# A nanobody against a charged face of a DNA repair protein

How does a binder grip a surface where acidic and basic side chains lie side by side, with hydrophobic ones scattered between them? Burying a charge costs it its water, and a group that attracts one neighbor may repel the next. That is the problem posed by this helix-and-loop site on methylated-DNA--protein-cysteine methyltransferase from a Moraxellaceae bacterium.

Target sequence: MGEKQQAILMALNAIPEGHVTSYGEVARRAGLPGYARMVCRVLRDLPDRSTTPWWRVIRADGRFGMDEDCVAGREQRQRLRAEGVNMSASKVTGPWWQA

Starting nanobody: EVQLVESGGGLVQPGGSLRLSCAASGYTVSTSYMGWYRQAPGKGREFVAAIASDGFTIYADSVKGRFTISRDNSKNTVYLQMNSLRAEDTAVYYCAAARYINFDFEYWGQGTQVTVSS

Backbone model:
């Protein structure tokens, strides 16, 4: 496991329940500003047994990035709703992870 | 070799109940995404329910409140309890398993027929 991947995983696991953050913010908190694409790759490659809260990561504009027609997009919405995150069908309004 | 074997299908009247079972071998149910899909004649395969490795359950809107997915790790088995059955629930039900969180289901059972009819 590479040092960058490990730093991203640590930042992902630090996202508090009931909050969302962006791919870019995860990268920034991992000490890797500009590495948002690597965050996407790390999330895509998570094994089925992972406890990493991938559903808490969304686009910076508040949109989900995954279609509600796919199972992963359905899971993301249902998990965020269960955590009390404020959302419409297409957009999360908050709360966002703040320092 | 991974094998998923469904059972528990049958003929039932509207409003009735059935419990489907999916016994897994060569695959550990407790650490995986497991799911149920269904396919009615002439239609595409439709998501029904899934259970994530941490136990979080996901349902299609059409079955929420009526169906319950669960698992028994000691028997390496996933269940689908189906209550308040309707004619529209008539389908072949398939158990599925995924290696990755993105619900890329790689393993499928043979299916079990559920028929809801008067």
């Amino acid at each position: 496991m590479g040092e960058k991947q490990q730093a991203i995983l640590m930042a992902l696991n630090a996202i508090p329940e009931g909050h969302v953050t962006s791919y870019g913010e995860v990268a920034r908190r991992a000490g890797l500003p500009g590495y948002a694409r690597m965050v996407c790759r790390v999330l895509r490659d998570l094994p089925d047994r992972s406890t990493t809260p991938w559903w808490r990561v969304i686009r910076a504009d508040g949109r989900f990035g995954m279609d509600e027609d796919c199972v992963a997009g359905r899971e993301q919405r249902q998990r965020l709703r269960a955590e009390g995150v404020n959302m419409s069908a297409s957009k999360v309004t908050g709360p966002w992870w703040q320092a | 070799e991974v094998q998923l074997v469904e059972s528990g299908g049958g003929l039932v009247q509207p409003g009735g109940s059935l419990r489907l079972s999916c016994a897994a071998s060569g695959y550990t149910v407790s650490t995986s995404y497991m799911g149920w899909y269904r396919q009615a004649p002439g239609k595409g395969r439709e998501f029904v329910a899934a259970i994530a490795s941490d136990g979080f359950t996901i349902y299609a809107d059409s079955v929420k409140g009526r169906f319950t997915i669960s698992r028994d790790n000691s028997k390496n088995t996933v269940y689908l309890q189906m209550n308040s059955l309707r004619a529209e629930d008539t389908a072949v039900y398939y158990c599925a398993a995924a290696r990755y969180i993105n619900f890329d289901f790689e393993y499928w059972g043979q299916g079990t027929q559920v028929t809801v009819s008067s």

The structures here are modeled, and every effect on binding is a prediction drawn from them. Numbering runs sequentially along each chain, without an antibody scheme. Each design edits the nanobody and is compared with the best design so far.

## The CDR3 and CDR2 loops

What does Ala98→Tyr do at the base of CDR3? It is predicted to impair binding. Both side chains only graze target Asp48, while the binder's Ile101 loses its packing against target Pro47 and Asp48. The added bulk may disturb the loop without gaining any surface.

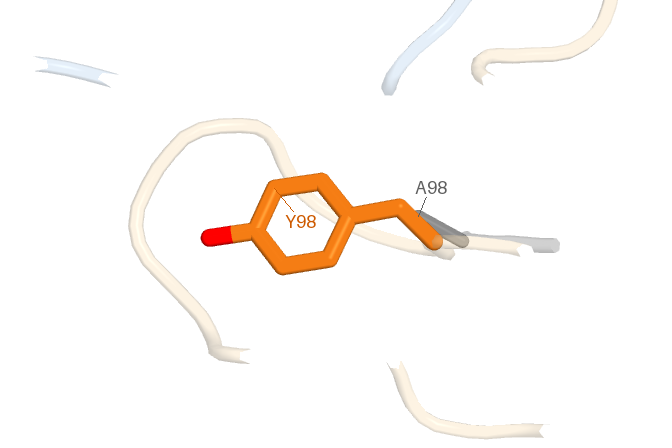
Ala98→Tyr, with no target residue near enough to draw; close-ups show old side chains in gray, new ones in orange and target residues in blue. The close-ups each come from a single predicted structure, whose polar contacts are dashed; some don't hold up in repeat predictions, and the text doesn't count them.

How does Phe56→His fare in CDR2? Predicted affinity decreases sharply. Phenylalanine lies against target Gln78, Arg79 and Ala82, whereas the histidine design yields no reliable pose. This helical surface may prefer a large nonpolar ring to a smaller, polar one.

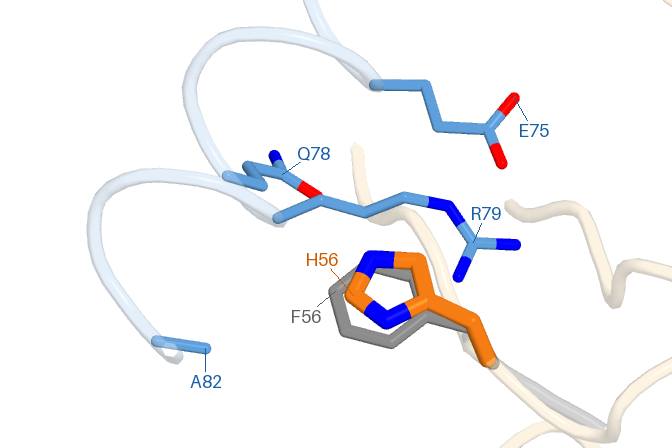
Phe56→His, with target Glu75, Gln78, Arg79 and Ala82.

What about Asn102→Leu in CDR3? It is predicted to improve binding and is carried forward. Asparagine has no lasting contact, but leucine settles against target Leu43, Trp54 and Met66, plausibly shielding that hydrophobic patch from water. The binder's Tyr100 and Phe103 gain target Asp45 and Arg44 respectively, though contacts with target Leu46, Val71 and Ala82 slip elsewhere.

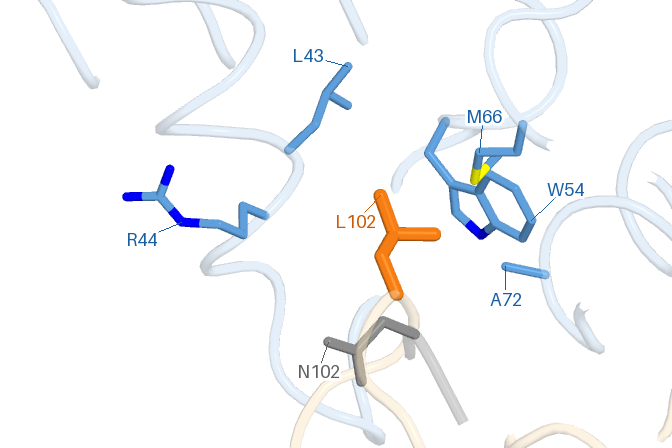
Asn102→Leu, with target Leu43, Arg44, Trp54, Met66 and Ala72.

What follows from Phe103→Leu and Glu106→Asp, also in CDR3? Predicted affinity increases greatly, and both edits join Leu102 in the best design so far. Leu103 only brushes target Arg44, where phenylalanine rested, and neither acid at 106 holds a contact. The binder's Tyr27 gains packing with target Asp48, while Tyr33 leaves target Val71. These shifts do not explain so large a gain, and neither edit can be credited alone.

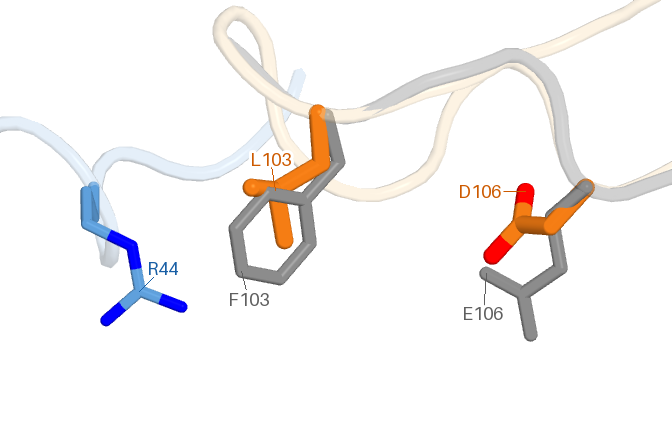
Phe103→Leu and Glu106→Asp, with target Arg44.

## Around the target's Asp48 loop and Glu75 helix

How do Ser53→Arg and Phe56→Leu work together in CDR2? They are expected to hurt considerably. Arginine moves serine's hydrogen bond from the backbone of target Asp48 to that of Arg49, and leucine keeps target Arg79 but trades Gln78 for Glu75. CDR1 also loses contacts with the Asp48 loop. Either edit could be responsible.

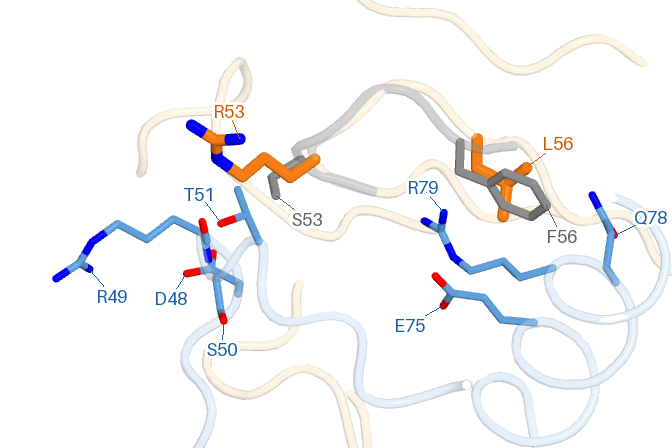
Ser53→Arg and Phe56→Leu, with target Asp48, Arg49, Glu75, Gln78 and Arg79.

What happens with Tyr33→Pro in CDR1 and Phe56→Val in CDR2? The pair is predicted to impair binding severely. Proline still touches target Asp48 but gives up tyrosine's packing and hydrogen bond with Glu75. Valine retains target Arg79 and loses Gln78. Both replacements probably lack the reach of the rings.

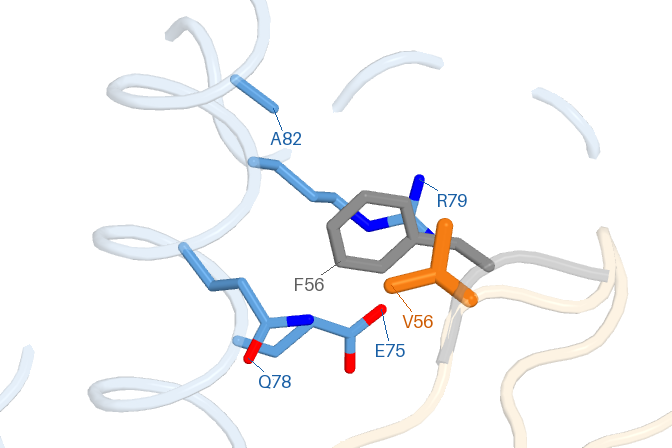
Phe56→Val, with target Glu75, Gln78, Arg79 and Ala82.

What is the effect of Phe105→Leu in CDR3? Predicted affinity decreases steeply. Phenylalanine covers target Val71, which leucine fails to hold. In CDR1, Tyr27 loses its packing with target Asp48 and Thr31 its backbone bond to target Arg49. Hydrophobicity alone seems insufficient here.

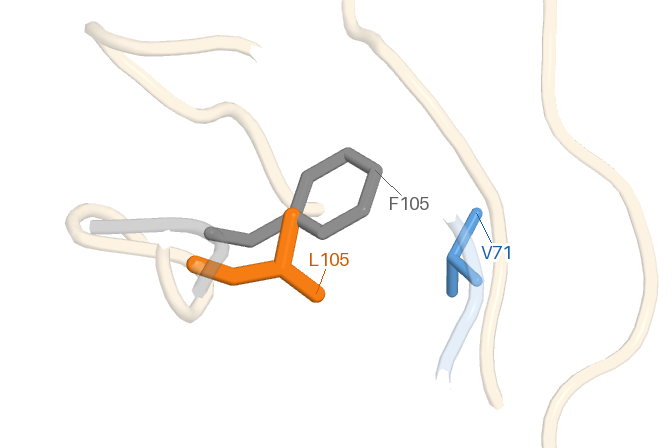
Phe105→Leu, with target Val71.

How do Tyr33→His in CDR1 and Thr57→Tyr in CDR2 turn out? They are expected to hurt badly. Tyr33 spans target Asp48 and Glu75, and Thr57 skims target Gln78, but the edited nanobody has no dependable pose. Histidine may be too short to replace tyrosine, although the edit at 57 could also contribute.

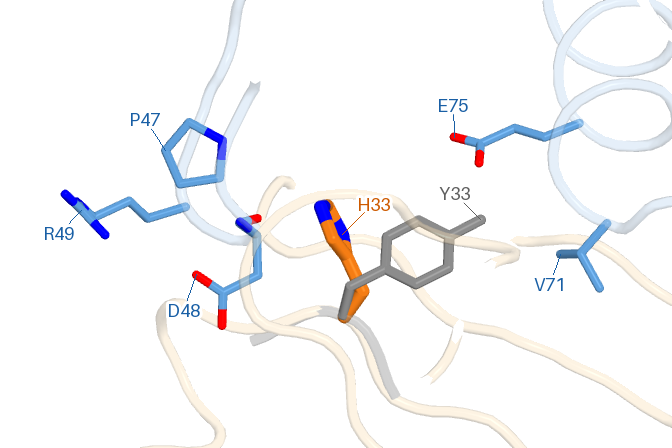
Tyr33→His, laid onto the earlier design's pose, with target Pro47, Asp48, Arg49, Val71 and Glu75.

What does Ile101→Trp do in the middle of CDR3? Predicted affinity decreases by a wide margin. Isoleucine nestles among target Pro47, Asp48 and Trp54, and its backbone hydrogen-bonds to that of Leu46. Tryptophan keeps only Trp54 and adds Ala72, while CDR1 loses hydrogen bonds to the target's loop. The indole appears too bulky for this niche.

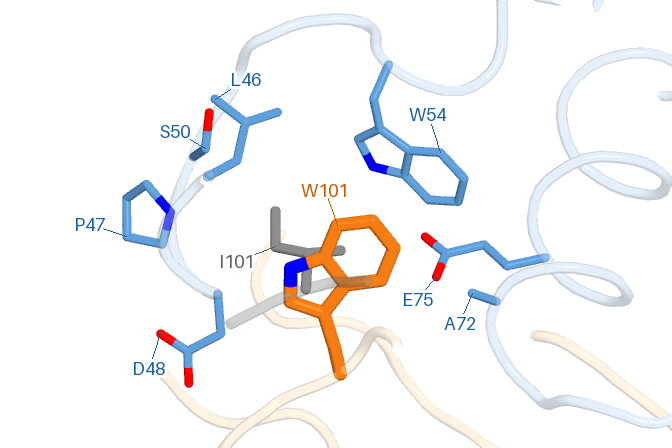
Ile101→Trp, with target Leu46, Pro47, Asp48, Trp54 and Ala72.

Where do Asp54→Phe and Tyr59→Arg in CDR2 lead? They are predicted to impair binding heavily. The salt bridge from Asp54 to target Arg79 disappears, as does the hydrogen bond from the backbone of 59 to target Gln78. The nanobody adopts a different pose, with Phe54 against target Glu3 and Gln6. Losing the charge pair is a plausible cause, but it is not tested alone.

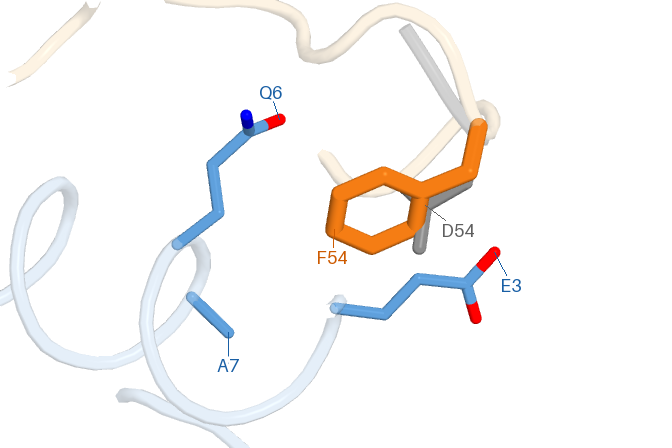
Asp54→Phe, with the old binder laid onto the new pose and target Glu3, Gln6 and Ala7 drawn.

## Facing the target's acids and Val71

How does Tyr100→Arg perform in CDR3? It is expected to hurt. Both residues lie against target Asp45, and arginine adds a salt bridge, so the contacts alone do not account for the loss. An exposed ion pair may simply not repay the cost of shedding water and losing the ring.

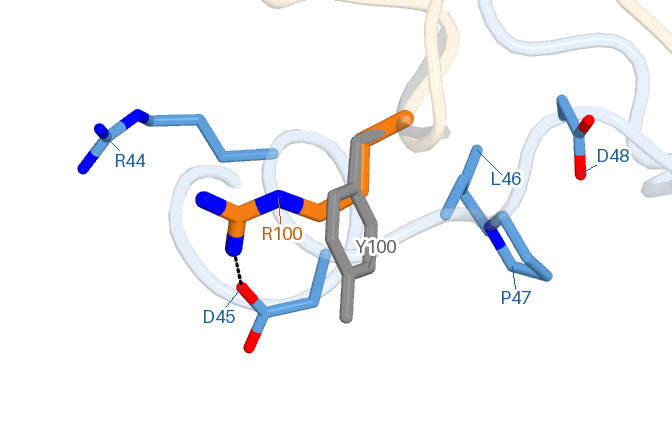
Tyr100→Arg, with target Arg44, Asp45, Leu46, Pro47 and Asp48.

And Ala52→Arg in CDR2? Predicted affinity decreases sharply. Alanine sits lightly against target Glu75 and Arg79. Arginine forms a salt bridge with Glu75 but brings its positive charge close to Arg79, and the binder's Tyr33 loses its hydrogen bond to Glu75 and its packing with Asp48. The new pairing seems to cost more than it supplies.

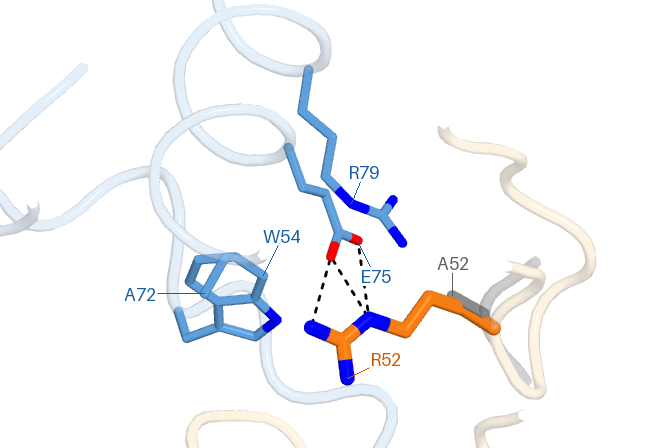
Ala52→Arg, with target Trp54, Ala72, Glu75 and Arg79.

What difference does Phe105→Tyr make in CDR3? It is predicted to impair binding substantially. The ring now only grazes target Val71, and CDR1 loses contacts with target Asp48 and Arg49. Together with the leucine result, this suggests a position that needs both phenylalanine's shape and its nonpolar tip.

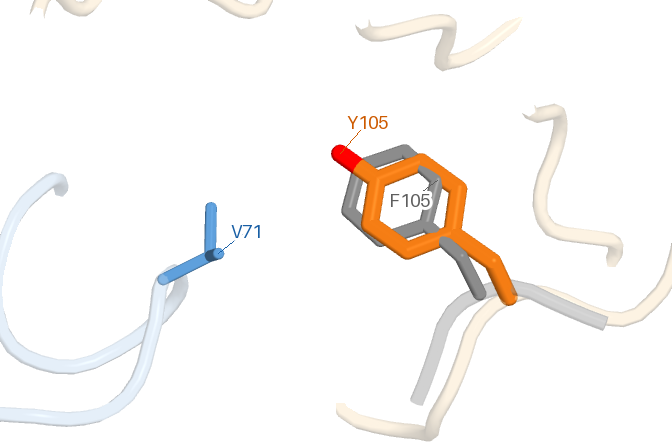
Phe105→Tyr, with target Val71.

## CDR1, CDR2 and their neighbors

What comes of Ser53→Asp with Tyr59→Arg in CDR2? They are expected to hurt greatly. Serine hydrogen-bonds to the backbone of target Asp48 and leans on Arg49, while the backbone of Tyr59 bonds to target Gln78. No trustworthy pose emerges after the edits. An acid near Asp48 could be unfavorable, but Arg59 also appears in the earlier design that changes pose.

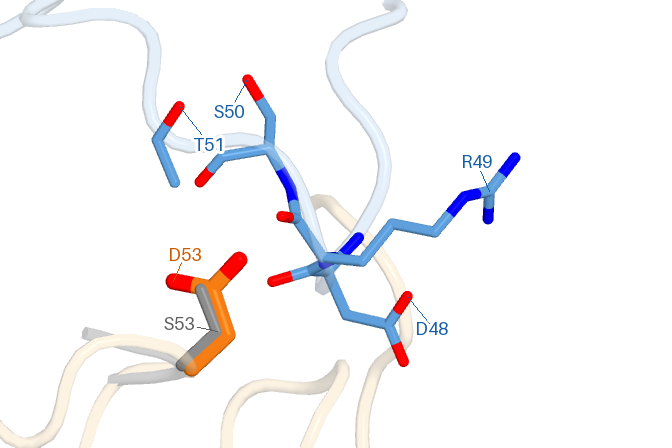
Ser53→Asp, laid onto the earlier design's pose, with target Asp48, Arg49, Ser50 and Thr51.

How does Ser32→Lys fare in CDR1? Predicted affinity decreases steeply. Lysine presses against target Asp48, which serine only brushes, and the pose shifts. The binder's Ser30 gains a hydrogen bond to Asp48, but Tyr27 and Thr31 lose theirs to that loop, and Asp54 approaches the like-charged target Glu75. There may be too little room for a long side chain.

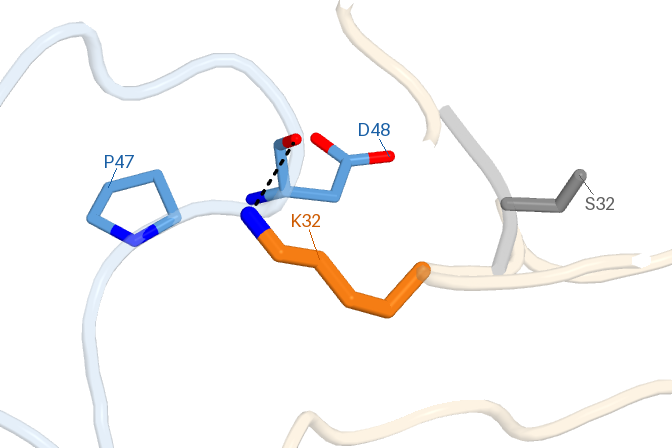
Ser32→Lys, with the old binder laid onto the new pose and target Pro47 and Asp48 drawn.

What about Thr31→Arg, one position earlier? Predicted affinity is essentially unchanged, so the edit is not kept. Threonine's backbone bonds to the backbone of target Arg49, and arginine also hydrogen-bonds to that backbone. The binder's Ser30 adds a bond to Arg49 as Tyr27 loses packing with target Asp48, perhaps an even trade.

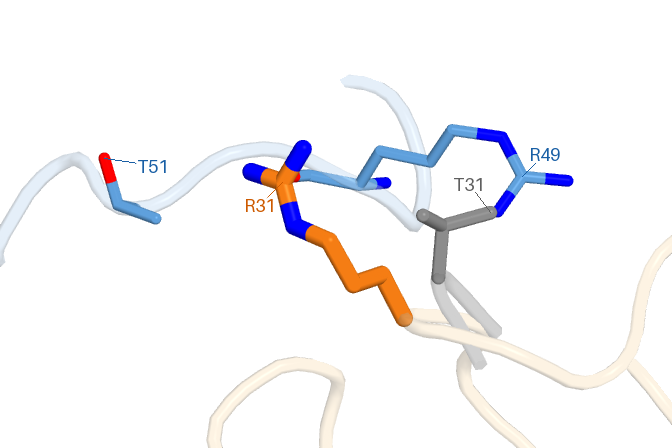
Thr31→Arg, with target Arg49 and Thr51.

What does Tyr33→Lys do in CDR1? It is predicted to impair binding severely. Lysine makes a salt bridge with target Glu75, replacing tyrosine's hydrogen bond there and its packing against both Glu75 and Asp48. This single edit suggests that tyrosine's broad ring and hydroxyl are worth more than a complementary charge.

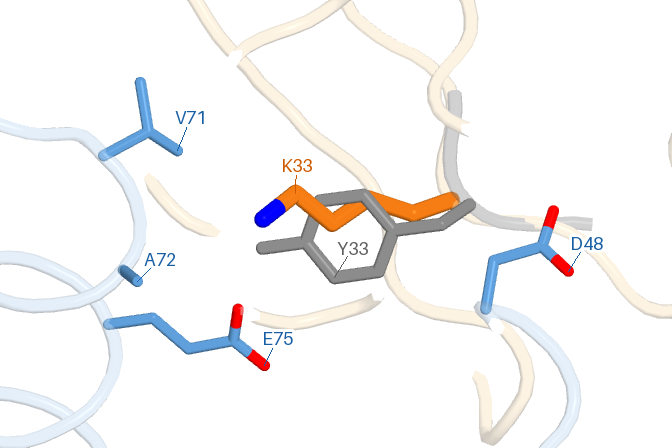
Tyr33→Lys, with target Asp48, Val71, Ala72 and Glu75.

How do Thr31→Tyr in CDR1 and Tyr59→Gln in CDR2 compare? They are expected to make little difference and are not carried forward. Tyr31 rests against target Arg49 in place of threonine's backbone bond. Gln59 preserves the bond to target Gln78, which uses the binder's main chain and so need not require tyrosine.

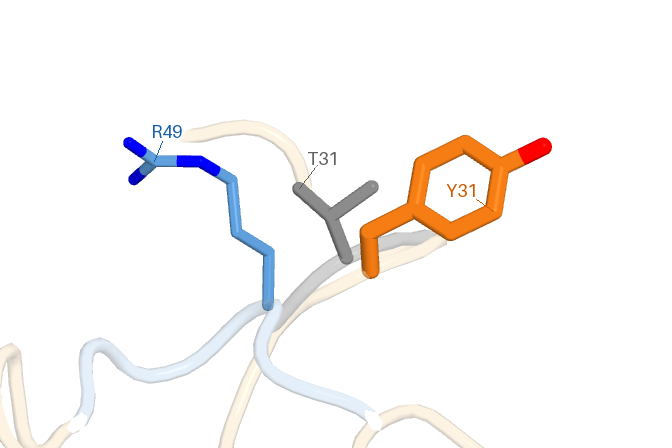
Thr31→Tyr, with target Arg49.

What happens with Ile58→Met in CDR2 and Leu102→Trp in CDR3? Predicted affinity decreases greatly. Methionine keeps target Glu75 but exchanges Arg74 for Gln78. Tryptophan retains leucine's partners, target Leu43 and Trp54, and adds Arg44, Met66 and Ala72, yet CDR1 loses contacts with target Asp48 and Arg49. The larger ring may pry the interface apart, though methionine could share the blame.

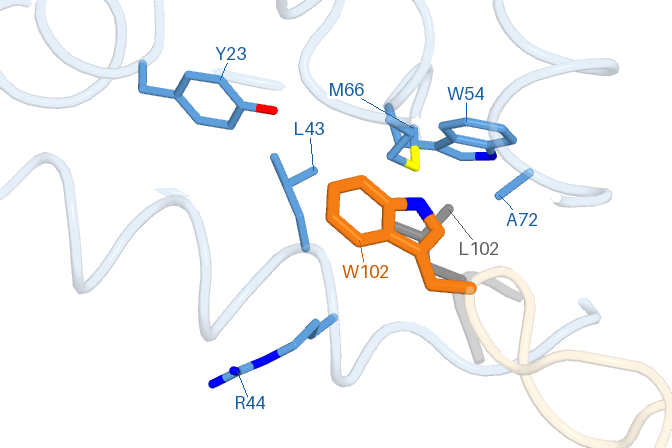
Leu102→Trp, with target Leu43, Arg44, Trp54, Met66 and Ala72.

## The whole interface

The best design overall carries Asn102→Leu, Phe103→Leu and Glu106→Asp. It is predicted to bind far better than the starting nanobody, and its interface is modeled with confidence.

Final nanobody: EVQLVESGGGLVQPGGSLRLSCAASGYTVSTSYMGWYRQAPGKGREFVAAIASDGFTIYADSVKGRFTISRDNSKNTVYLQMNSLRAEDTAVYYCAAARYILLDFDYWGQGTQVTVSS

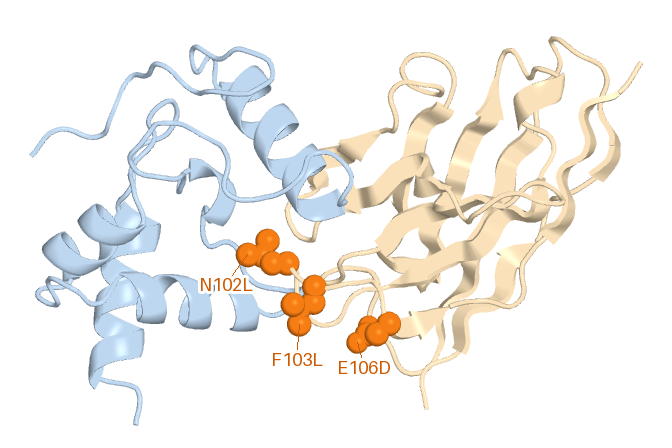
The final complex, with the target in pale blue, the binder in pale orange and side chains that differ from the start as orange spheres.

The predictions favor well-fitted nonpolar side chains in CDR3: Ile101 between the target's Pro47 and Trp54, Leu102 against its Leu43 and Trp54, and Phe105 over its Val71. Leu103 and Asp106 are favored as a pair, for unclear reasons.

On the target's Glu75 helix, they favor rings at binder positions 33 and 56, with tyrosine hydrogen-bonding to Glu75 and phenylalanine covering Gln78 and Arg79. The binder's Asp54 pairs with Arg79, while Ile58 and framework Phe47 rest along the same helix.

The target's Asp48 loop is held by hydrogen bonds from binder Tyr27, Thr31, Ser53, Arg99 and Ile101, many involving backbone atoms, with Tyr100 against target Asp45. Position 31 tolerates varied side chains, and 59 appears to accept glutamine.

The predictions argue against extra bulk at binder positions 32, 52, 98 and 101, and against adding positive charges just because a target acid is nearby. Here a new salt bridge is no guarantee of better predicted binding, especially when it replaces a ring or disrupts existing contacts.